The target is a carbohydrate kinase PfkB domain-containing protein from Cyanobacteriota.

Target sequence: MGKPGLFVGLVTLDLIYRVDRLPEKNQKIVALDYTSAAGGPATNAAVAFSHLGGEATLLGGVGSHEIAALILTDLQQCGVRVVDLDPDRPESPPVSSKQT

Starting binder sequence: SSTTTYEGIFRVTDSNGDEFEISLTYIKDEDDITASAKITKVDEDEDVALAPNTAFAFMDEDGDGKFKIVAYSDDGVTWTEGELIQ

Predicted complex (target, then binder):
Amino acid sequence: MGKPGLFVGLVTLDLIYRVDRLPEKNQKIVALDYTSAAGGPATNAAVAFSHLGGEATLLGGVGSHEIAALILTDLQQCGVRVVDLDPDRPESPPVSSKQT
Amino acid sequence: SSTTTYEGIFRVTDSNGDEFEISLTYIKDEDDITASAKITKVDEDEDVALAPNTAFAFMDEDGDGKFKIVAYSDDGVTWTEGELIQ
């Protein structure tokens, strides 16, 4: 059993897009595909701690929105346990976008 | 089966010089984890909502049942070590 670590912070859903080029000013392009992952600095630290063999627990607001399920699924796959600070929150978690 | 309990009070100073206290509880009973954190600003004695880039990390590096490494970030890039006060 790994050493325990607790990570506290805002949990986001990151949408990570793959594109064949960066958009020019005022230009829209169609992404080739995308994926989603749990994000935020505390989340990233928890995932790293789990990868290093630690027992990571993330404490943050996740809520009951449909989007929250994507966050929980990703963190489970990364070996991070989640304690939800705001389980009755109906609003969507924050969503951010990244391009690769 | 076993039960592991960690608790403590930590103090951190953000980049603006404001001080915060974090009252932390972590209880693991076999596979069940209960954790809570209460964050208050020292001068105002009120709960503080987490900013989008604010993060805390607490680690029991030695495995002795106490969190000894505490880190704080208010920009998501720079991490500052906090202080255990209980």

All structures and binding effects described here are computer predictions, not measurements.

Do leucine 24 to methionine, lysine 28 to isoleucine and leucine 50 to methionine weaken or strengthen the binder's predicted grip relative to the reference, initially the starting design? Binder Leu24 rests on target Leu6, Lys28 forms a salt bridge with target Glu55, and Leu50 lies against target Gly9.

They weaken it. Both methionines keep the old contacts, and Met50 adds target Val8, but uncharged Ile28 cannot form the salt bridge. Binder Asp31 also loses its hydrogen bond to target Arg81. These polar losses may outweigh the gains.

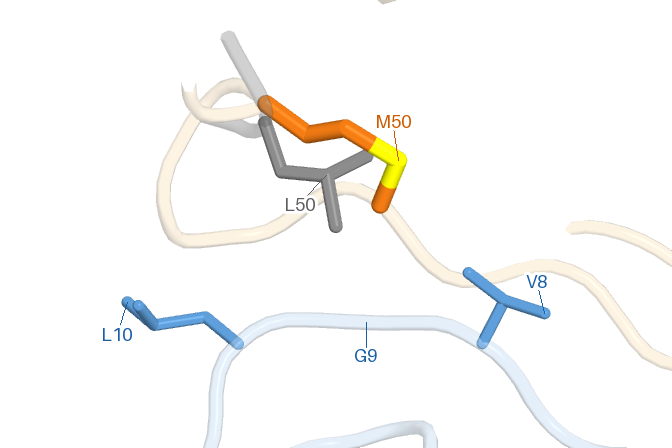
Leucine 50 to methionine near target Val8, Gly9 and Leu10, with the old side chain gray, the new one orange and target residues blue. Dashes in these pictures mark polar contacts in a single prediction; the text follows the consensus of the predictions, so the two can differ.

Do leucine 24 to arginine and lysine 28 to isoleucine enhance predicted binding? These binder positions meet target Leu6 and Glu55, respectively.

No, they greatly reduce it, and no reliable bound arrangement emerges. The previous design also carried Ile28, so suspicion falls on arginine, whose charge is poorly suited to hydrophobic Leu6.

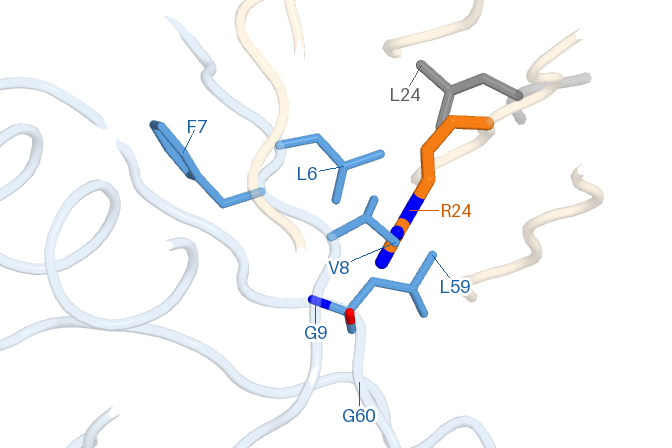
Leucine 24 to arginine, overlaid on the reference pose, near target Leu6, Val8 and Leu59.

Is the binder predicted to do worse than the reference after glutamate 61 to arginine and aspartate 62 to isoleucine? In this binder loop, Glu61 makes a backbone hydrogen bond to target Lys3, which Asp62 only grazes.

Yes, far worse, and its placement is uncertain. Removing negative charges and adding a positive one beside a lysine plausibly turns attraction into repulsion.

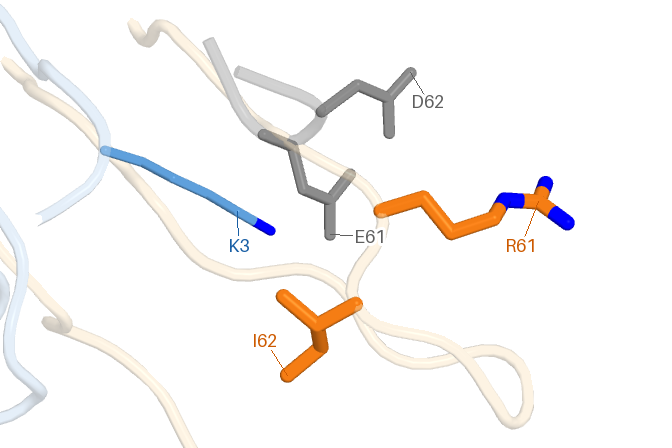
Glutamate 61 to arginine and aspartate 62 to isoleucine, overlaid on the reference pose, beside target Lys3.

Is it true that alanine 35 to valine with methionine 59 to phenylalanine gives poorer predicted binding? Binder Ala35 touches target Leu6 and Leu59, while binder Met59 touches target Phe49.

No, predicted binding is comparable, and the reference stays. Val35 keeps alanine's partners, and Phe59 reaches target Phe7 as well as Phe49. The added aromatic contact brings no net gain in this pairing.

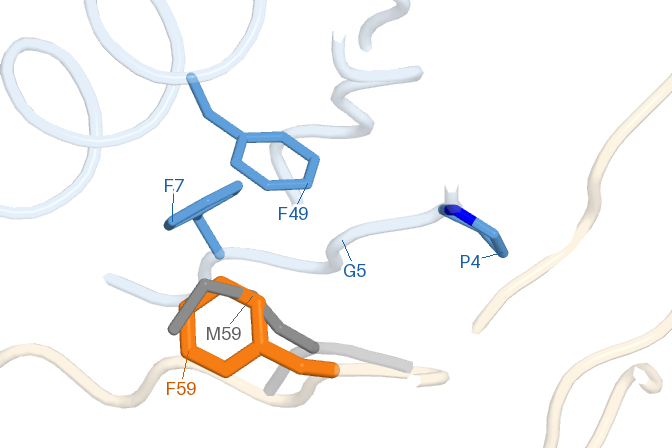
Methionine 59 to phenylalanine near target Phe7 and Phe49.

Are lysine 28 to asparagine, alanine 55 to tyrosine and phenylalanine 56 to valine together predicted to be affinity-enhancing, affinity-reducing or affinity-neutral? Binder Lys28 pairs with target Glu55, and Ala55 nestles against target Pro41 and Ala42. Binder Phe56 meets target Val8 through both packing and backbone hydrogen bonding.

Strongly affinity-reducing, with no dependable model of the complex. Tyrosine may crowd the target helix, valine offers less packing surface, and asparagine lacks lysine's charge. Their effects cannot be separated.

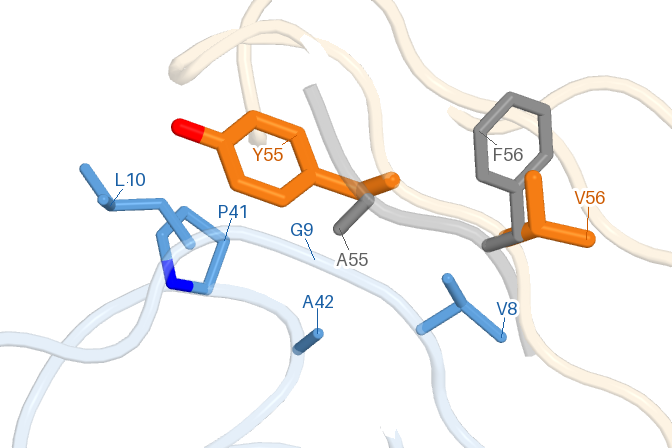
Alanine 55 to tyrosine and phenylalanine 56 to valine near target Val8, Pro41 and Ala42.

Do phenylalanine 56 to valine and aspartate 62 to histidine weaken or strengthen the modelled grip? Binder Phe56 sits on a strand paired with the target at Val8, and Asp62 brushes target Lys3.

They weaken it sharply, and the binder finds no convincing position. Val56 recurs from the previous design, suggesting that the aromatic ring matters, although losing negative charge near Lys3 could also contribute.

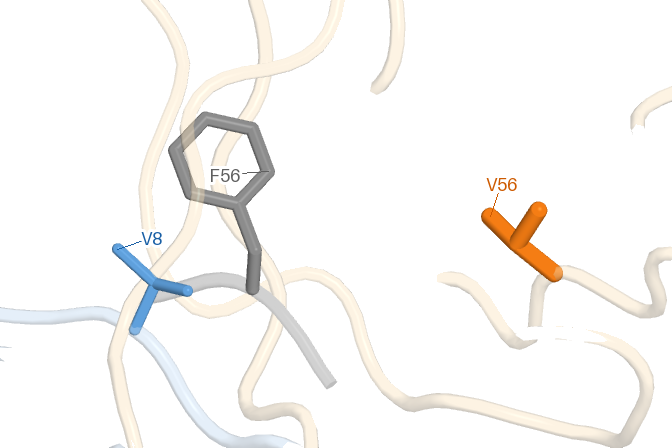
Phenylalanine 56 to valine, overlaid on the reference pose, beside target Val8.

Do tyrosine 6 to alanine, alanine 35 to leucine and glutamate 61 to alanine enhance predicted binding? Binder Tyr6 has no lasting contact with the target, Ala35 touches target Leu6 and Leu59, and Glu61 hydrogen-bonds to target Lys3.

No, they reduce it. Ala6 stays clear of the target, Leu35 trades alanine's partners for target Val83, and Ala61 only skims Lys3. Binder Asp60 also loses its backbone bond to target Pro4, hinting that this end of the strand pairing loosens.

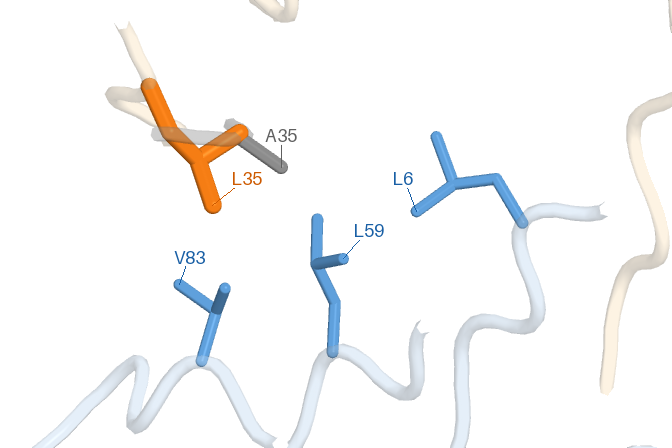
Alanine 35 to leucine near target Leu6, Leu59 and Val83.

Is predicted binding worse than the reference's after alanine 35 to glutamate and leucine 50 to phenylalanine? Binder Ala35 faces target Leu6 and Leu59, and Leu50 faces target Gly9.

Yes, it is worse, despite new contacts. Phe50 spreads over target Val8, Gly9 and Leu85, while Glu35 touches target Val83 and forms a salt bridge with target Arg81. However, position 35 leaves both leucines, and binder Asp31 loses its bond to Arg81. A long side chain may fit poorly where alanine sat.

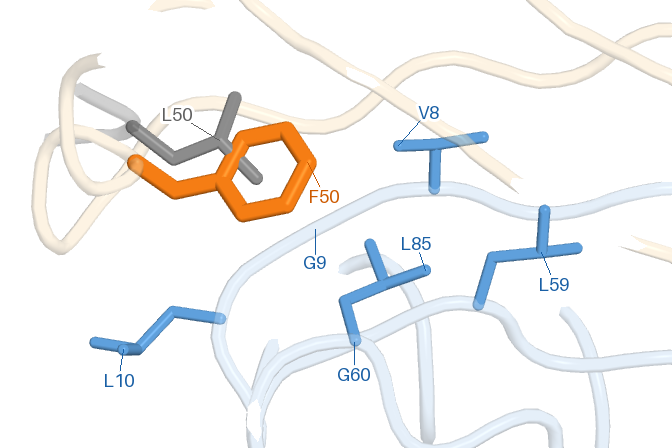
Leucine 50 to phenylalanine near target Val8, Gly9 and Leu85.

Is it true that leucine 24 to phenylalanine, serine 36 to alanine and phenylalanine 58 to leucine give poorer predicted binding? Binder Leu24 touches target Leu6, and Ser36 grazes target Leu59. Binder Phe58 covers target Leu6 and Val8, with a backbone bond to Leu6.

Yes, much poorer, and the docking is too uncertain to read contacts from. Reshaping the hydrophobic cluster around Leu6 from both sides may spoil its fit.

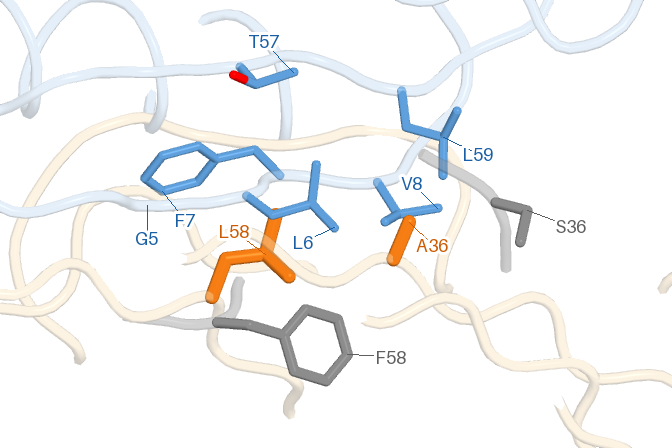
Phenylalanine 58 to leucine and serine 36 to alanine, overlaid on the reference pose, near target Leu6, Val8 and Leu59.

Are glutamate 21 to aspartate, alanine 51 to asparagine and methionine 59 to phenylalanine together predicted to be affinity-enhancing, affinity-reducing or affinity-neutral? Binder Glu21 makes no persistent contact, Ala51 brushes target Leu10, and Met59 rests on target Phe49.

Affinity-enhancing, so this design becomes the reference and all three mutations carry forward. Asp21 and Asn51 add no contacts, while Phe59 again meets target Phe7 and Phe49. Aromatic packing is an appealing explanation, but Phe59 gave no gain alongside Val35. Either valine masked a benefit or the other mutations help indirectly.

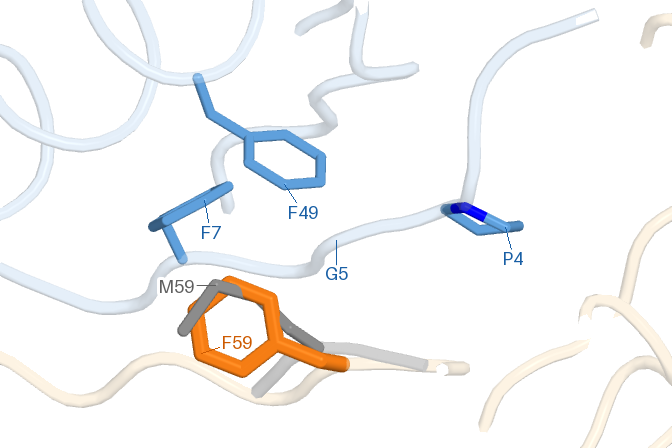
Methionine 59 to phenylalanine beside target Phe7 and Phe49.

Do tyrosine 26 to phenylalanine, glutamate 61 to glutamine and tryptophan 79 to histidine weaken or strengthen the predicted grip? These binder residues contact target Leu6, Lys3 and Ala45, respectively.

They weaken it greatly. Phe26 keeps Leu6 and adds target Thr57, but Gln61 loses the hydrogen bond to Lys3 and His79 no longer holds against the target. Binder Phe56 also stops packing against target Val8. The smaller, more polar histidine probably covers the helix poorly, and neutral glutamine offers lysine less attraction.

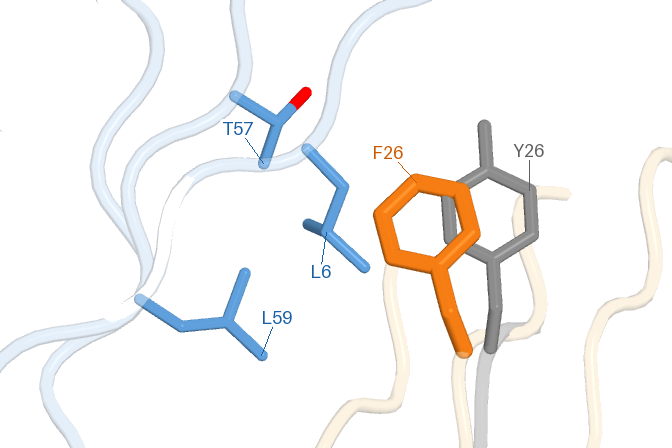
Tyrosine 26 to phenylalanine near target Leu6, Thr57 and Leu59.

Do leucine 24 to asparagine, proline 52 to lysine and phenylalanine 58 to leucine enhance predicted binding? Binder Leu24 touches target Leu6, Pro52 touches target Leu10, and Phe58 spans target Leu6 and Val8.

No, they reduce it substantially. Asn24 leaves Leu6 for target Leu85 and Asp86, hydrogen-bonding to the latter, and Lys52 only skims the surface. Leu58 keeps its hold on Leu6 but misses Val8. The binder's Lys28 salt bridge and Asp60 backbone bond also disappear. Thinner hydrophobic cover probably unsettles the interface.

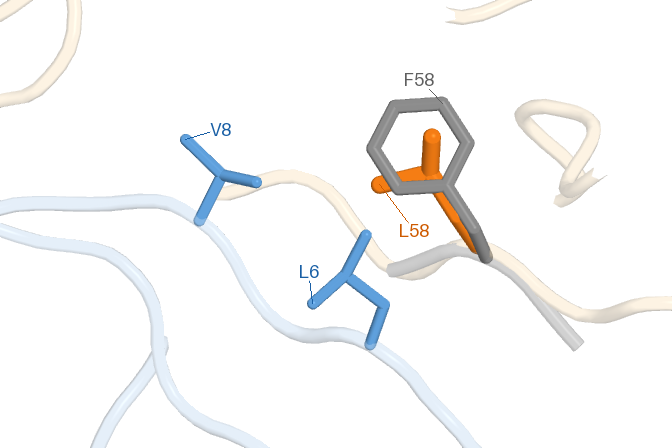
Phenylalanine 58 to leucine beside target Leu6 and Val8.

Is the binder predicted to do worse than the reference after leucine 24 to phenylalanine, tyrosine 26 to phenylalanine and serine 36 to glutamate? Binder Leu24 and Tyr26 both touch target Leu6, while Ser36 grazes target Leu59.

Yes, it does worse. Both rings retain Leu6, Phe26 adds target Thr57, and Glu36 remains peripheral. Binder Asp31 even gains a salt bridge with target Arg81, though Phe67 loses target Gly5. These contacts do not clearly explain the decline.

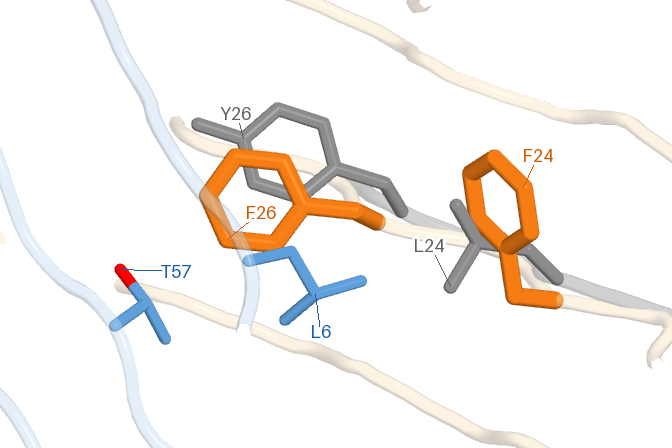
Tyrosine 26 to phenylalanine and leucine 24 to phenylalanine near target Leu6 and Thr57.

Is it true that alanine 35 to methionine with aspartate 60 to glutamine gives poorer predicted binding? Binder Ala35 touches target Leu59, and Asp60 lies against target Pro4, bonded backbone to backbone.

Yes, far poorer, with no trustworthy placement. Methionine may be too long, in keeping with the leucine and glutamate designs at position 35. Glutamine could in principle keep the backbone bond but may reshape the loop.

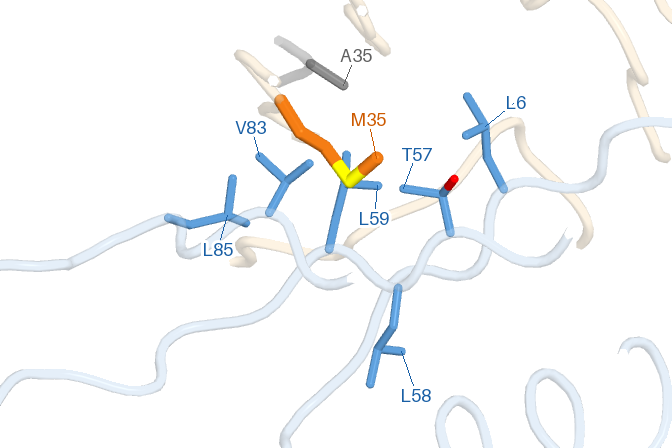
Alanine 35 to methionine, overlaid on the reference pose, near target Leu6, Leu59 and Val83.

Are threonine 54 to glutamate and glycine 63 to lysine together predicted to be affinity-enhancing, affinity-reducing or affinity-neutral? Binder Thr54 lightly brushes target Val8, Gly9 and Leu10, while Gly63 brushes target Lys3 and Pro4.

Strongly affinity-enhancing, so both mutations carry into a new reference. Glu54 remains marginal, but Lys63 hydrogen-bonds to the backbone of target Met1 and lies along target Lys3. Binder Glu61 exchanges its backbone bond to Lys3 for packing and a salt bridge. Target Val8 gains binder Leu50 as a packing partner and loses Phe56. A firmer hold on the target's N-terminus is the likely reason, though neither mutation is tested alone.

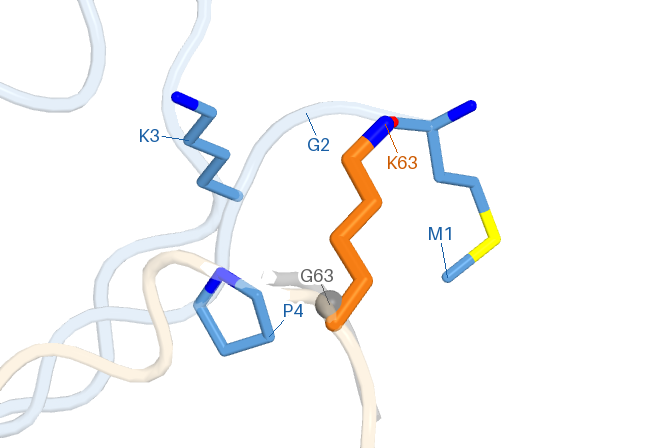
Glycine 63 to lysine near target Met1, Gly2, Lys3 and Pro4.

Do proline 52 to glutamate and alanine 55 to serine weaken or strengthen the predicted grip? Binder Pro52 rests on target Leu10, and Ala55 on target Pro41 and Ala42.

They weaken it. Glu52 makes only glancing contact with Leu10. Ser55 stays against Ala42 and hydrogen-bonds to its backbone but loses Pro41. The new bond apparently cannot repay the lost nonpolar packing.

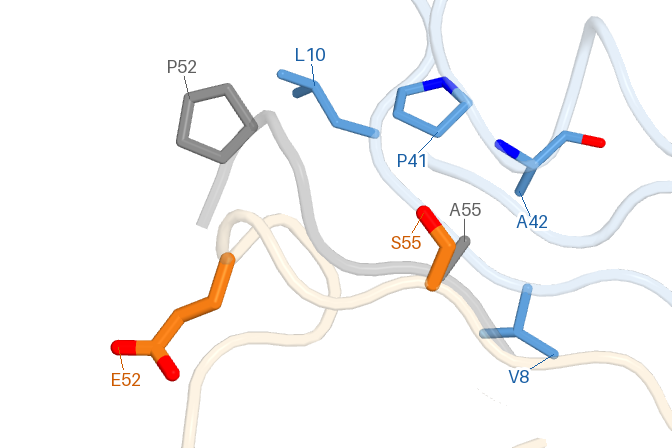
Alanine 55 to serine and proline 52 to glutamate near target Leu10, Pro41 and Ala42.

The best design overall combines glutamate 21 to aspartate, alanine 51 to asparagine, threonine 54 to glutamate, methionine 59 to phenylalanine and glycine 63 to lysine. It is predicted to bind far better than the start, with a confidently modelled interface.

Final binder sequence: SSTTTYEGIFRVTDSNGDEFDISLTYIKDEDDITASAKITKVDEDEDVALNPNEAFAFFDEDKDGKFKIVAYSDDGVTWTEGELIQ

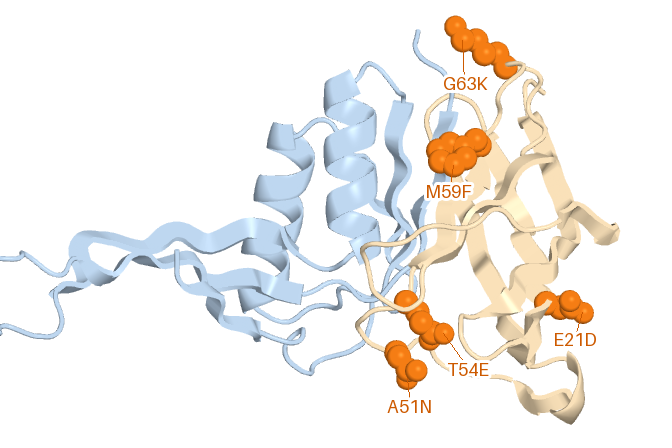
The final complex, with the target pale blue, the binder pale orange and side chains that differ from the start as orange spheres.

The predictions favor a binder whose residues 56, 58 and 60 pair backbone to backbone with target Val8, Leu6 and Pro4. Hydrophobic side chains surround this pairing: binder Leu24, Tyr26, Phe58 and Phe67 around target Leu6, and Ala37 and Leu50 by target Val8, with phenylalanine retained at 56. Binder Phe59 suits target Phe7 and Phe49, Trp79 covers target Ala45, and Pro52 meets target Leu10. Binder position 35 appears to need a small nonpolar residue, and alanine is preferred at 55. At the target's N-terminus, the favored binder loop offers acidic Glu61 to Lys3 and a long Lys63 that reaches the Met1 backbone.

Because mutations come in groups, each preference is an inference. The predictions argue against polar replacements at binder positions 24 and 52, long side chains at 35, smaller replacements for the aromatics at 56, 58 and 79, and loss of the negative charge at 61.